A valine sits between a glycine and a proline in a short loop of our target, with a helix on either side. The target is an Actinomycetota protein containing an RNA polymerase sigma factor 70 region 4 type 2 domain, and the binder is an antibody Fv. All structures and binding effects discussed here are predicted by computation, not measured.

Target sequence: MAPDSSAKTIAELIATLPEEERLILTLHLVNMISATEIAEKLGVPERAVSSVIASGRSRLIGLIS

Starting binder: VH: EVQLVESGGGLVQPDGSLRLSCAVSGYVSGLKQSDNWIRQTPGKGLEWVASVSNDGDTYYNPSVKGRITISRDGSKNTFYLQMNSLRAEDTAVYYCAKLHTLGGVITLTVWGQGTLVTVSS VL: DIQLTQSPSSLSASVGDRVTITCRASKSISDDGENYLNWYQQKPGRAPKLLIYAADELQSGVPSRFSGSGSGTHFTLTISSLQPEDFATYYCQQVYSSPLTFGQGTKVEIK

Backbone model:
Amino acid sequence: MAPDSSAKTIAELIATLPEEERLILTLHLVNMISATEIAEKLGVPERAVSSVIASGRSRLIGLIS
Amino acid sequence: EVQLVESGGGLVQPDGSLRLSCAVSGYVSGLKQSDNWIRQTPGKGLEWVASVSNDGDTYYNPSVKGRITISRDGSKNTFYLQMNSLRAEDTAVYYCAKLHTLGGVITLTVWGQGTLVTVSS
Amino acid sequence: DIQLTQSPSSLSASVGDRVTITCRASKSISDDGENYLNWYQQKPGRAPKLLIYAADELQSGVPSRFSGSGSGTHFTLTISSLQPEDFATYYCQQVYSSPLTFGQGTKVEIK
């Protein structure tokens, strides 16, 4: 009855990241919200959101490999 | 959606005191943000007054240092401006605003509607 | 303190005109290719609204007739074809160093 933890979901990998990056990546990659909508909802510039998404994708790729 | 609403403005006598409040609705935990007061007069235009950082450090415009204190409650849903020893030059519309630094981009994107403080004898 | 000086302080223009506003900083507000200069629009009785950040990036929901440029100590805001809703006061603001400072404003009025 032990759970299999040998493979990690995107949500589990995101949980390992710094708090601000976790927030943005959860909204974008888990909740499927566009960078434009995230920027509007949070009251932040779209380039700021897109920058964090880009760097966050790079970090997640590094964790998988 | 994040919204800010100022309150506590009004008429006060010289050397008096006044506390402004900024109510924050839709606060998003996880964003690095500082809480700011900016004031506006016809003579000096827009002037940054004070900020409290994400970590709780406070910063003041030299023009108001020693008379004005910014603070934030533990819930981060309200922050304040305590103004003491008020003078005529403190008459202004006071705005609260959020400064964000997400992705290295620094902006005052979210502002309140403003509250008028009038200092008169 | 970094002082920002806007030019002109006011202007009168007609709908459809191209409008250019300048902002000069008392010292450079650029570093590593990043420009720490924002532009705001303010209409009477309302708070400032962010238009442009990082000197040349449009805020979400801002019409493409607005543009910004510049680096170092010299920056411009351009409205390519002025619309009735663009009659307002415009401010530049630096976020390079504390204290945060604003330009004195440029009032754009209908001719």

Numbering runs sequentially along each chain rather than following an antibody scheme. Binder residues are marked VH or VL, and all others are the target's. Each round tests a set of replacements against the incumbent, the best design so far.

Round one tries VH Leu31Phe/Gly103Pro/Val105Ile, in CDR-H1 and CDR-H3. The starting design has no reliable placement on the target, so the old residues have no known partners, and comparisons with it deserve caution. For this variant, the predicted strength of binding shrinks. Its placement is also uncertain, so contacts cannot explain the loss.

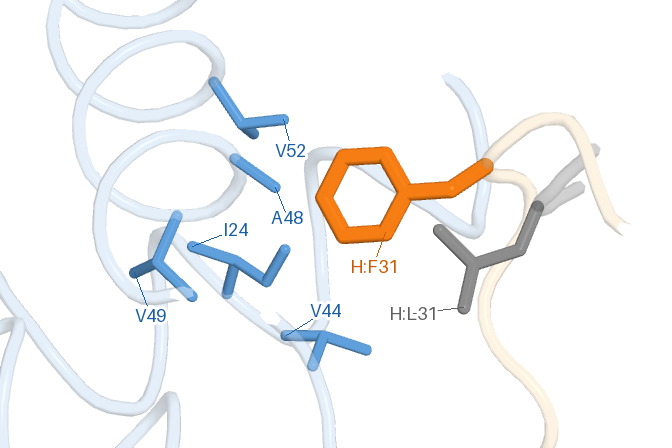
VH Leu31Phe near target Val44, Ala48 and Val52, with the old binder overlaid on the new pose; old side chains are gray, new ones orange and target residues blue. Throughout, dashed lines are the polar contacts of just the one model drawn; a bond that most other predictions lack is treated as absent in the text.

Round two tries VL Tyr53Trp/Glu57Lys, at a framework position and in CDR-L2, neither with known partners. Binding is assessed as weaker than the incumbent's in the model. The variant enlarges a ring and reverses a charge, but no trustworthy pose shows whether either matters.

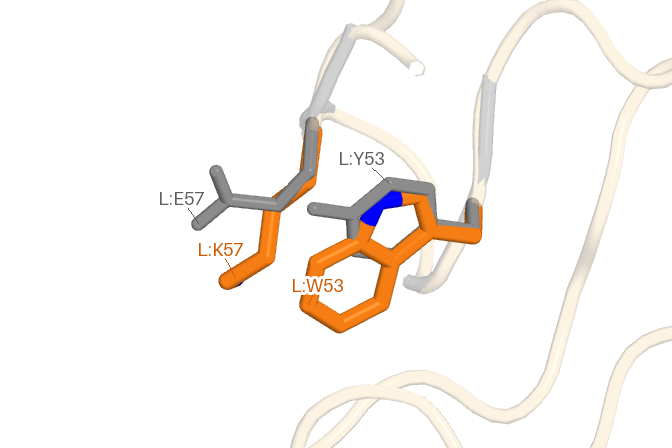
VL Tyr53Trp/Glu57Lys, old binder overlaid, with no target residue close enough to draw.

Round three tries VL Glu34Asp/Ala54Trp, in CDR-L1 and CDR-L2, again without established contacts. The modeled complex suggests essentially unchanged binding, and the incumbent stays. A tie between uncertain poses says little about whether tryptophan fits.

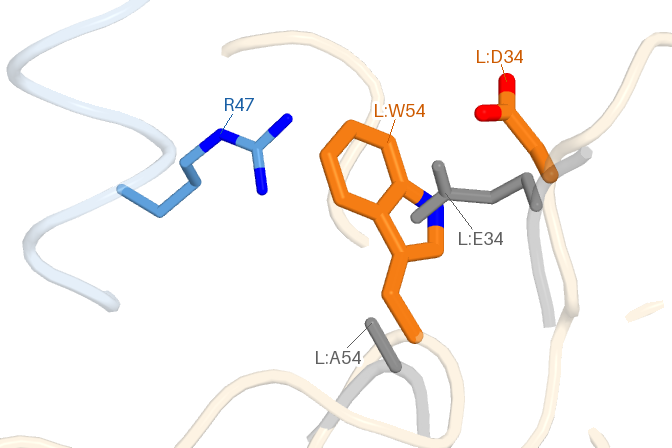
VL Glu34Asp/Ala54Trp near target Arg47.

Round four tries VH His100Arg/Thr109Ala, at CDR-H3 positions with no assigned partners. This pair is predicted to bind more loosely. It adds a long cation and trims a branched side chain, but no dependable contacts explain the result.

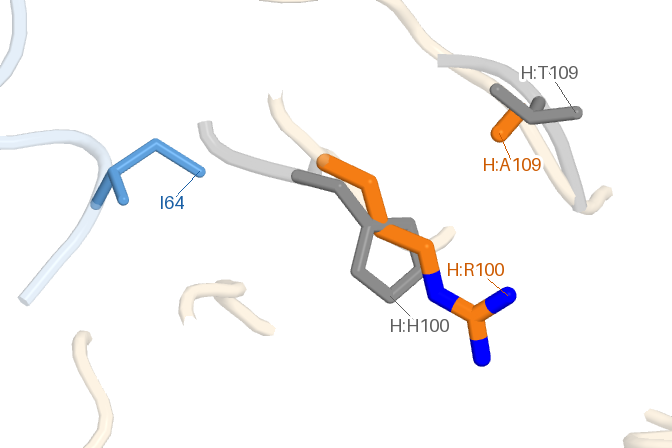
VH His100Arg/Thr109Ala near target Ile64, old binder overlaid.

Round five combines VH Thr107Leu with VL Tyr53Met, whose original contacts are unknown. Computed binding strength falls. Both replacements remove a hydroxyl, though the unsettled pose prevents us from blaming that.

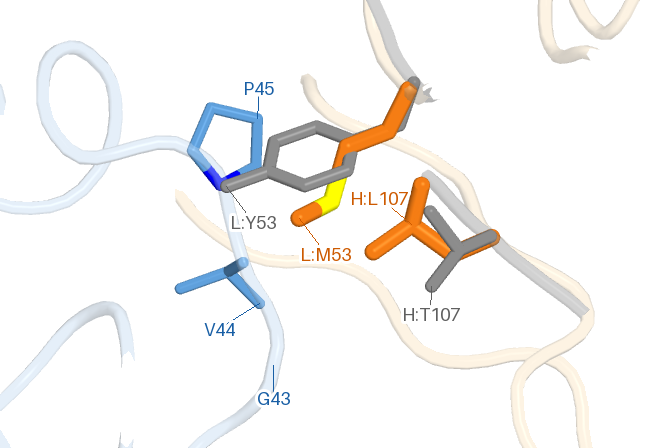
VH Thr107Leu and VL Tyr53Met near target Gly43, Val44 and Pro45, old binder overlaid.

Round six combines VH Val28Ile/Gly103Leu with VL Glu34Asp, in three loops without defined contacts. Predicted binding is weaker than the incumbent's, and the pose remains doubtful. Extra hydrophobic bulk, it seems, does not automatically make an interface.

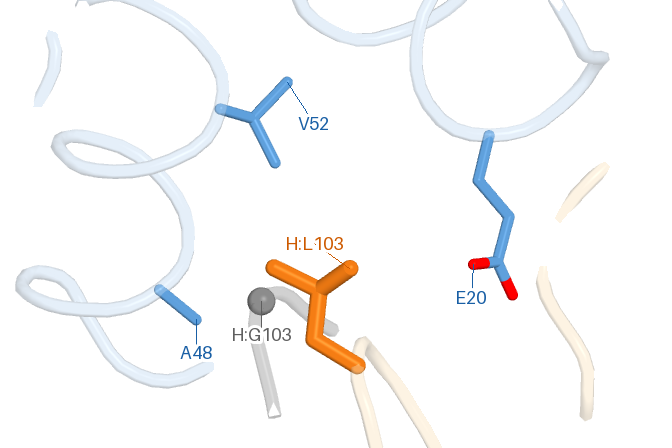
VH Gly103Leu near target Glu20, Ala48 and Val52.

Round seven puts aromatic rings into CDR-H3 and CDR-L1 with VH Leu102Tyr and VL Glu34Trp, where the old residues have no known partners. The model suggests that binding loosens. Neither ring has a dependable contact from which to infer why.

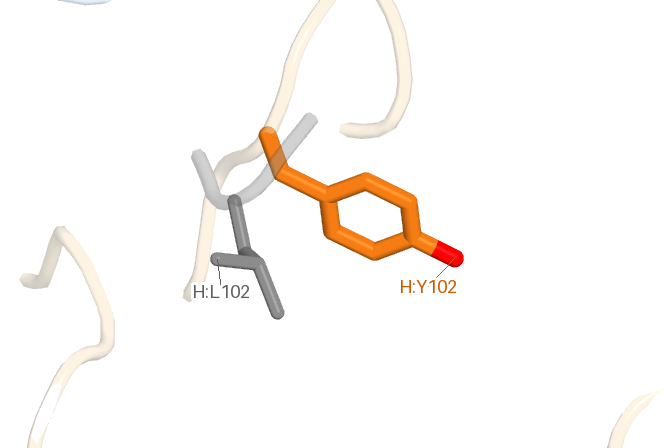
VH Leu102Tyr, old binder overlaid, with no target residue within drawing range.

Round eight combines VH Ser29Phe, in CDR-H1, with VL Glu34Asp/Tyr53Arg, again with no contacts to consult. This variant is expected to hold the target more loosely. Its placement is unresolved, and so is the cause.

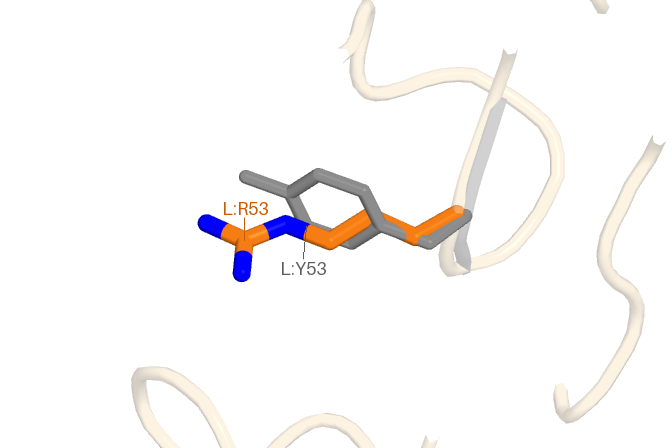
VL Tyr53Arg, old binder overlaid, with no target residue nearby.

Round nine tries VH Leu102Ile/Thr107Ile, at CDR-H3 positions whose partners are undetermined. Predicted binding strength declines. Isoleucine branches closer to the backbone than leucine and lacks threonine's hydroxyl, but no reliable pose links either difference to the outcome.

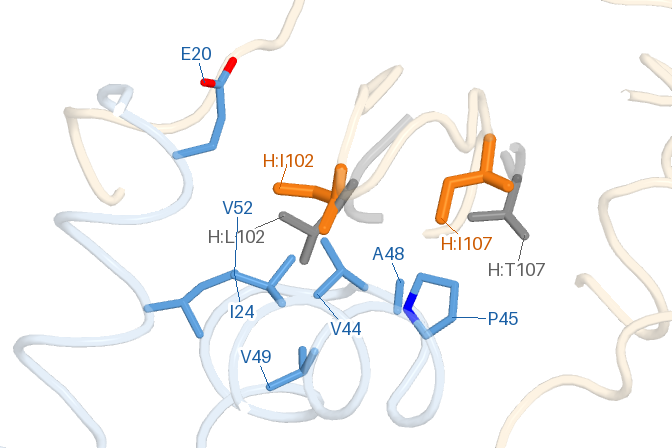
VH Leu102Ile/Thr107Ile near target Ile24, Val44, Pro45 and Val49.

Round ten tries VH Val105Ile/Thr109Val, also in CDR-H3 and also without known contacts. Computed binding is stronger than the incumbent's, and both replacements are carried forward. We now have a credible pose: VH Ile105 rests against Arg47 and Ala48, while VH Val109 covers the loop formed by Gly43, Val44 and Pro45. Valine resembles threonine with a methyl in place of the hydroxyl, which plausibly suits this nonpolar patch. We cannot divide the credit, and VH Val105Ile also appeared in round one's losing combination.

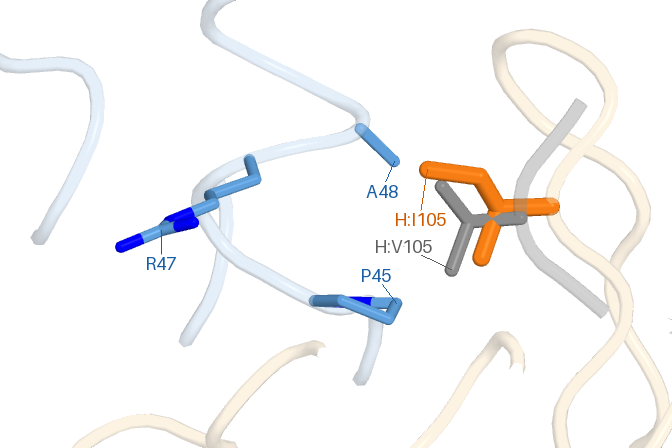
VH Val105Ile near target Pro45, Arg47 and Ala48.

Round eleven tries VH Val28Phe/Leu102Ile. VH Val28 touches Leu23 and Leu42, while VH Leu102 nestles among Glu20, Ile24, Val44, Ala48, Val49 and Val52. The model suggests a large loss of binding, and the pose is no longer dependable. Phenylalanine may crowd the target's leucines, or isoleucine may have the wrong shape for a mostly hydrophobic pocket. Both readings fit the earlier losses involving these positions.

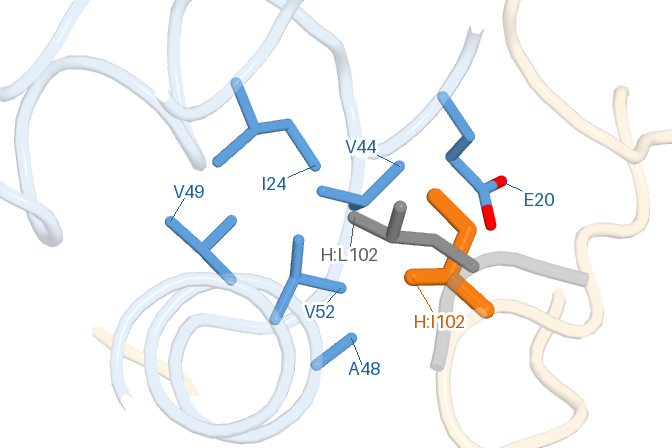
VH Leu102Ile among target Glu20, Ile24, Val44, Ala48, Val49 and Val52.

Round twelve combines VH Tyr59Ser/His100Pro with VL Val95Ala. VH His100 lies against Val44, whereas the other two, in CDR-H2 and CDR-L3, make no lasting target contact. This variant is predicted to bind far more tightly and becomes the incumbent. VH Pro100 keeps the Val44 contact, VH Leu31 now reaches Val44 too, and VH Ile105 gains Pro45, although a backbone hydrogen bond between VH Val2 and Lys41 is lost. Proline may stiffen CDR-H3 and offer Val44 a less polar neighbor than histidine or the arginine tried earlier. The other replacements could contribute indirectly.

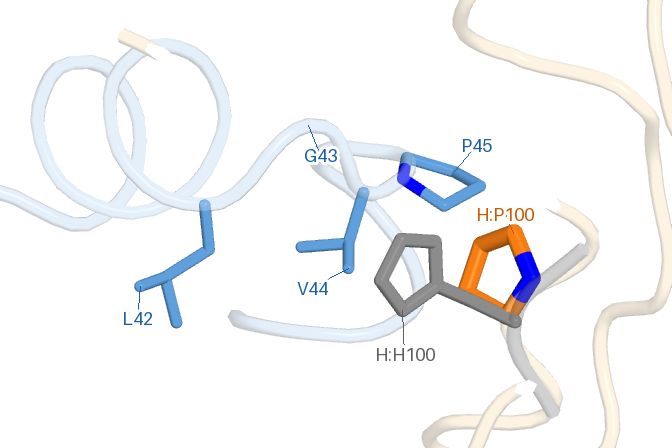
VH His100Pro near target Leu42, Gly43, Val44 and Pro45.

Round thirteen combines VH Gly30Asn/Gly103Lys with VL Tyr53Glu. VH Gly30 grazes Glu19, Glu20 and Leu23, and VH Gly103 grazes Ala48 and Val52. VL Tyr53 lies against Pro45 and Arg47 and hydrogen bonds to the arginine's backbone. Predicted binding strength drops sharply, and the placement becomes uncertain. Glutamate might seem a natural partner for arginine, but it gives up tyrosine's ring and hydroxyl, a combination that tryptophan, methionine and arginine also lack. Alternatively, the glycine positions may have no room for side chains.

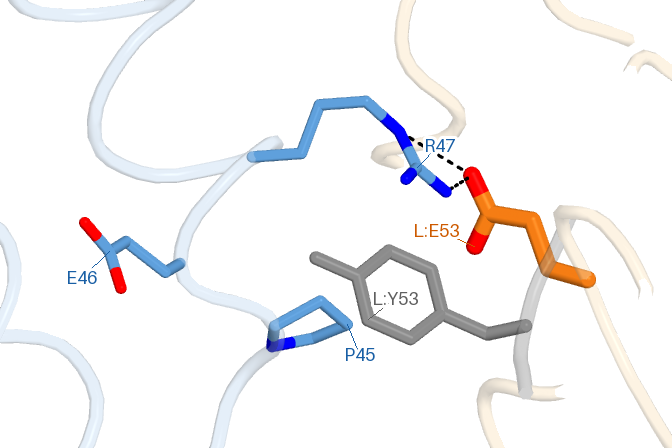
VL Tyr53Glu near target Pro45, Glu46 and Arg47.

Round fourteen combines VH Leu31Tyr/Thr107Ser with VL Ala54Ile. VH Leu31 contacts Glu20, Leu42 and Val44, while VH Thr107 only brushes Pro45 and VL Ala54 brushes Arg47. Modeled binding is far weaker than the incumbent's, with no reliable pose remaining. An aromatic ring may be too bulky at VH 31, consistent with round one's phenylalanine, but the other replacements could also be responsible.

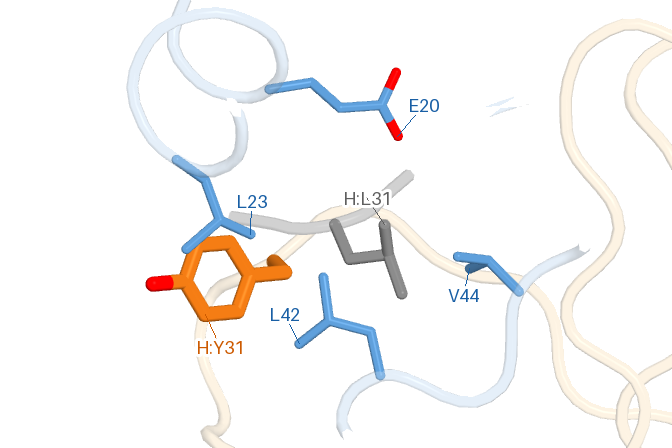
VH Leu31Tyr near target Glu20, Leu23, Leu42 and Val44, with the variant overlaid on the earlier pose.

Round fifteen combines VH Leu108Ile, in CDR-H3, with VL Ala54Ser. The leucine has no persistent target contact, and the alanine lightly touches Arg47. The modeled complex suggests tighter binding, and both replacements are kept. Neither new residue touches the target steadily, but the backbone hydrogen bond between VH Val2 and Lys41 returns. A small adjustment in how the Fv sits is plausible, since direct contacts do not explain the gain.

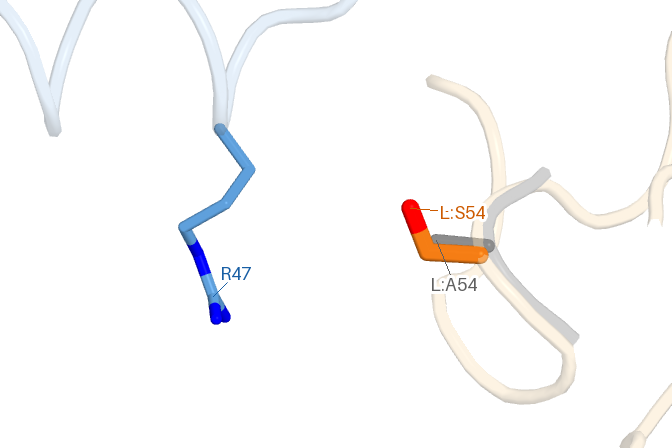
VL Ala54Ser near target Arg47.

Round sixteen tries VH Ile105Val/Thr107Leu. VH Ile105 spans Pro45, Arg47 and Ala48, and VH Thr107 now rests on Pro45. This pair is predicted to bind far more loosely, and the pose loses its definition. Returning to valine may sacrifice useful reach, or leucine may fit poorly beside Pro45, where isoleucine and serine have also appeared only in losing variants.

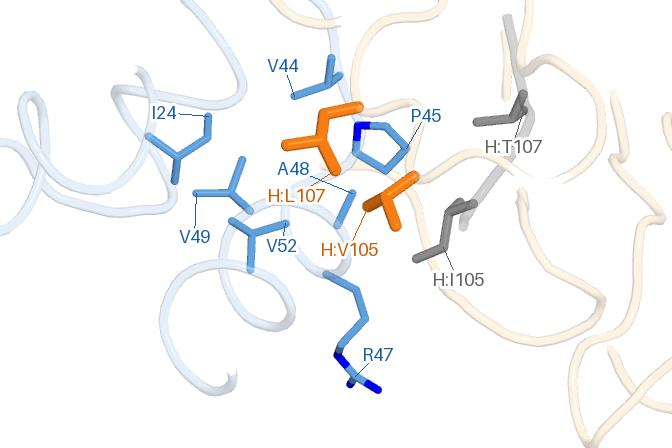
VH Ile105Val/Thr107Leu near target Pro45, Arg47 and Ala48, with the variant overlaid on the earlier pose.

The best design overall comes from round fifteen and carries VH Tyr59Ser/His100Pro/Val105Ile/Leu108Ile/Thr109Val with VL Ala54Ser/Val95Ala. It has a confidently modeled interface and far better predicted binding than the start.

Final binder: VH: EVQLVESGGGLVQPDGSLRLSCAVSGYVSGLKQSDNWIRQTPGKGLEWVASVSNDGDTSYNPSVKGRITISRDGSKNTFYLQMNSLRAEDTAVYYCAKLPTLGGIITIVVWGQGTLVTVSS VL: DIQLTQSPSSLSASVGDRVTITCRASKSISDDGENYLNWYQQKPGRAPKLLIYSADELQSGVPSRFSGSGSGTHFTLTISSLQPEDFATYYCQQAYSSPLTFGQGTKVEIK

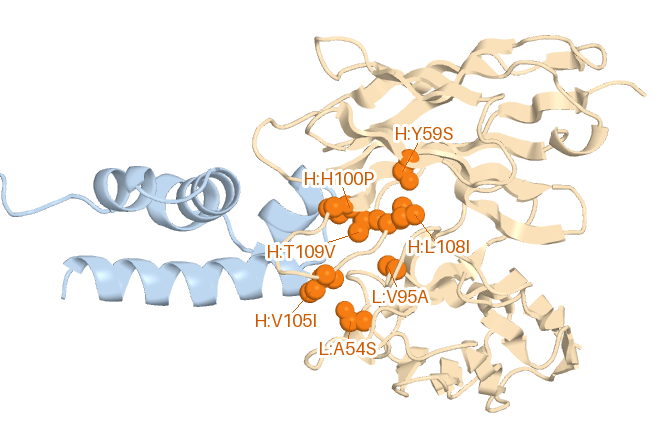
The whole final complex, with the target pale blue, the binder pale orange and side chains that differ from the start as orange spheres.

For this target, the predictions favor compact nonpolar side chains around Val44 and its flanking helices. VH Leu102 fills the pocket lined by Ile24, Val44, Ala48, Val49 and Val52. VH Pro100, Ile105, Thr107, Val109 and Val110 cover the stretch from Gly43 to Pro45, with the isoleucine extending to Arg47 and Ala48. VH Val28 and Leu31 supply aliphatic partners for Leu42.

Polar contacts border this core. Arg47 takes a hydrogen bond from VL Tyr53 and a salt bridge from VL Glu57, so an aromatic hydroxyl and an acid suit that edge. Hydrogen bonds involving the backbone link VH Lys32 to Glu20 and VH Val2 to Lys41.

The predictions argue against aromatics at VH 28, 31 and 102, against even isoleucine at VH 102, and against replacing VH Gly103, VH Thr107 or VL Tyr53. Each warning rests on combined replacements, so it is provisional. What they favor is a close-fitting aliphatic surface with its polar rim preserved.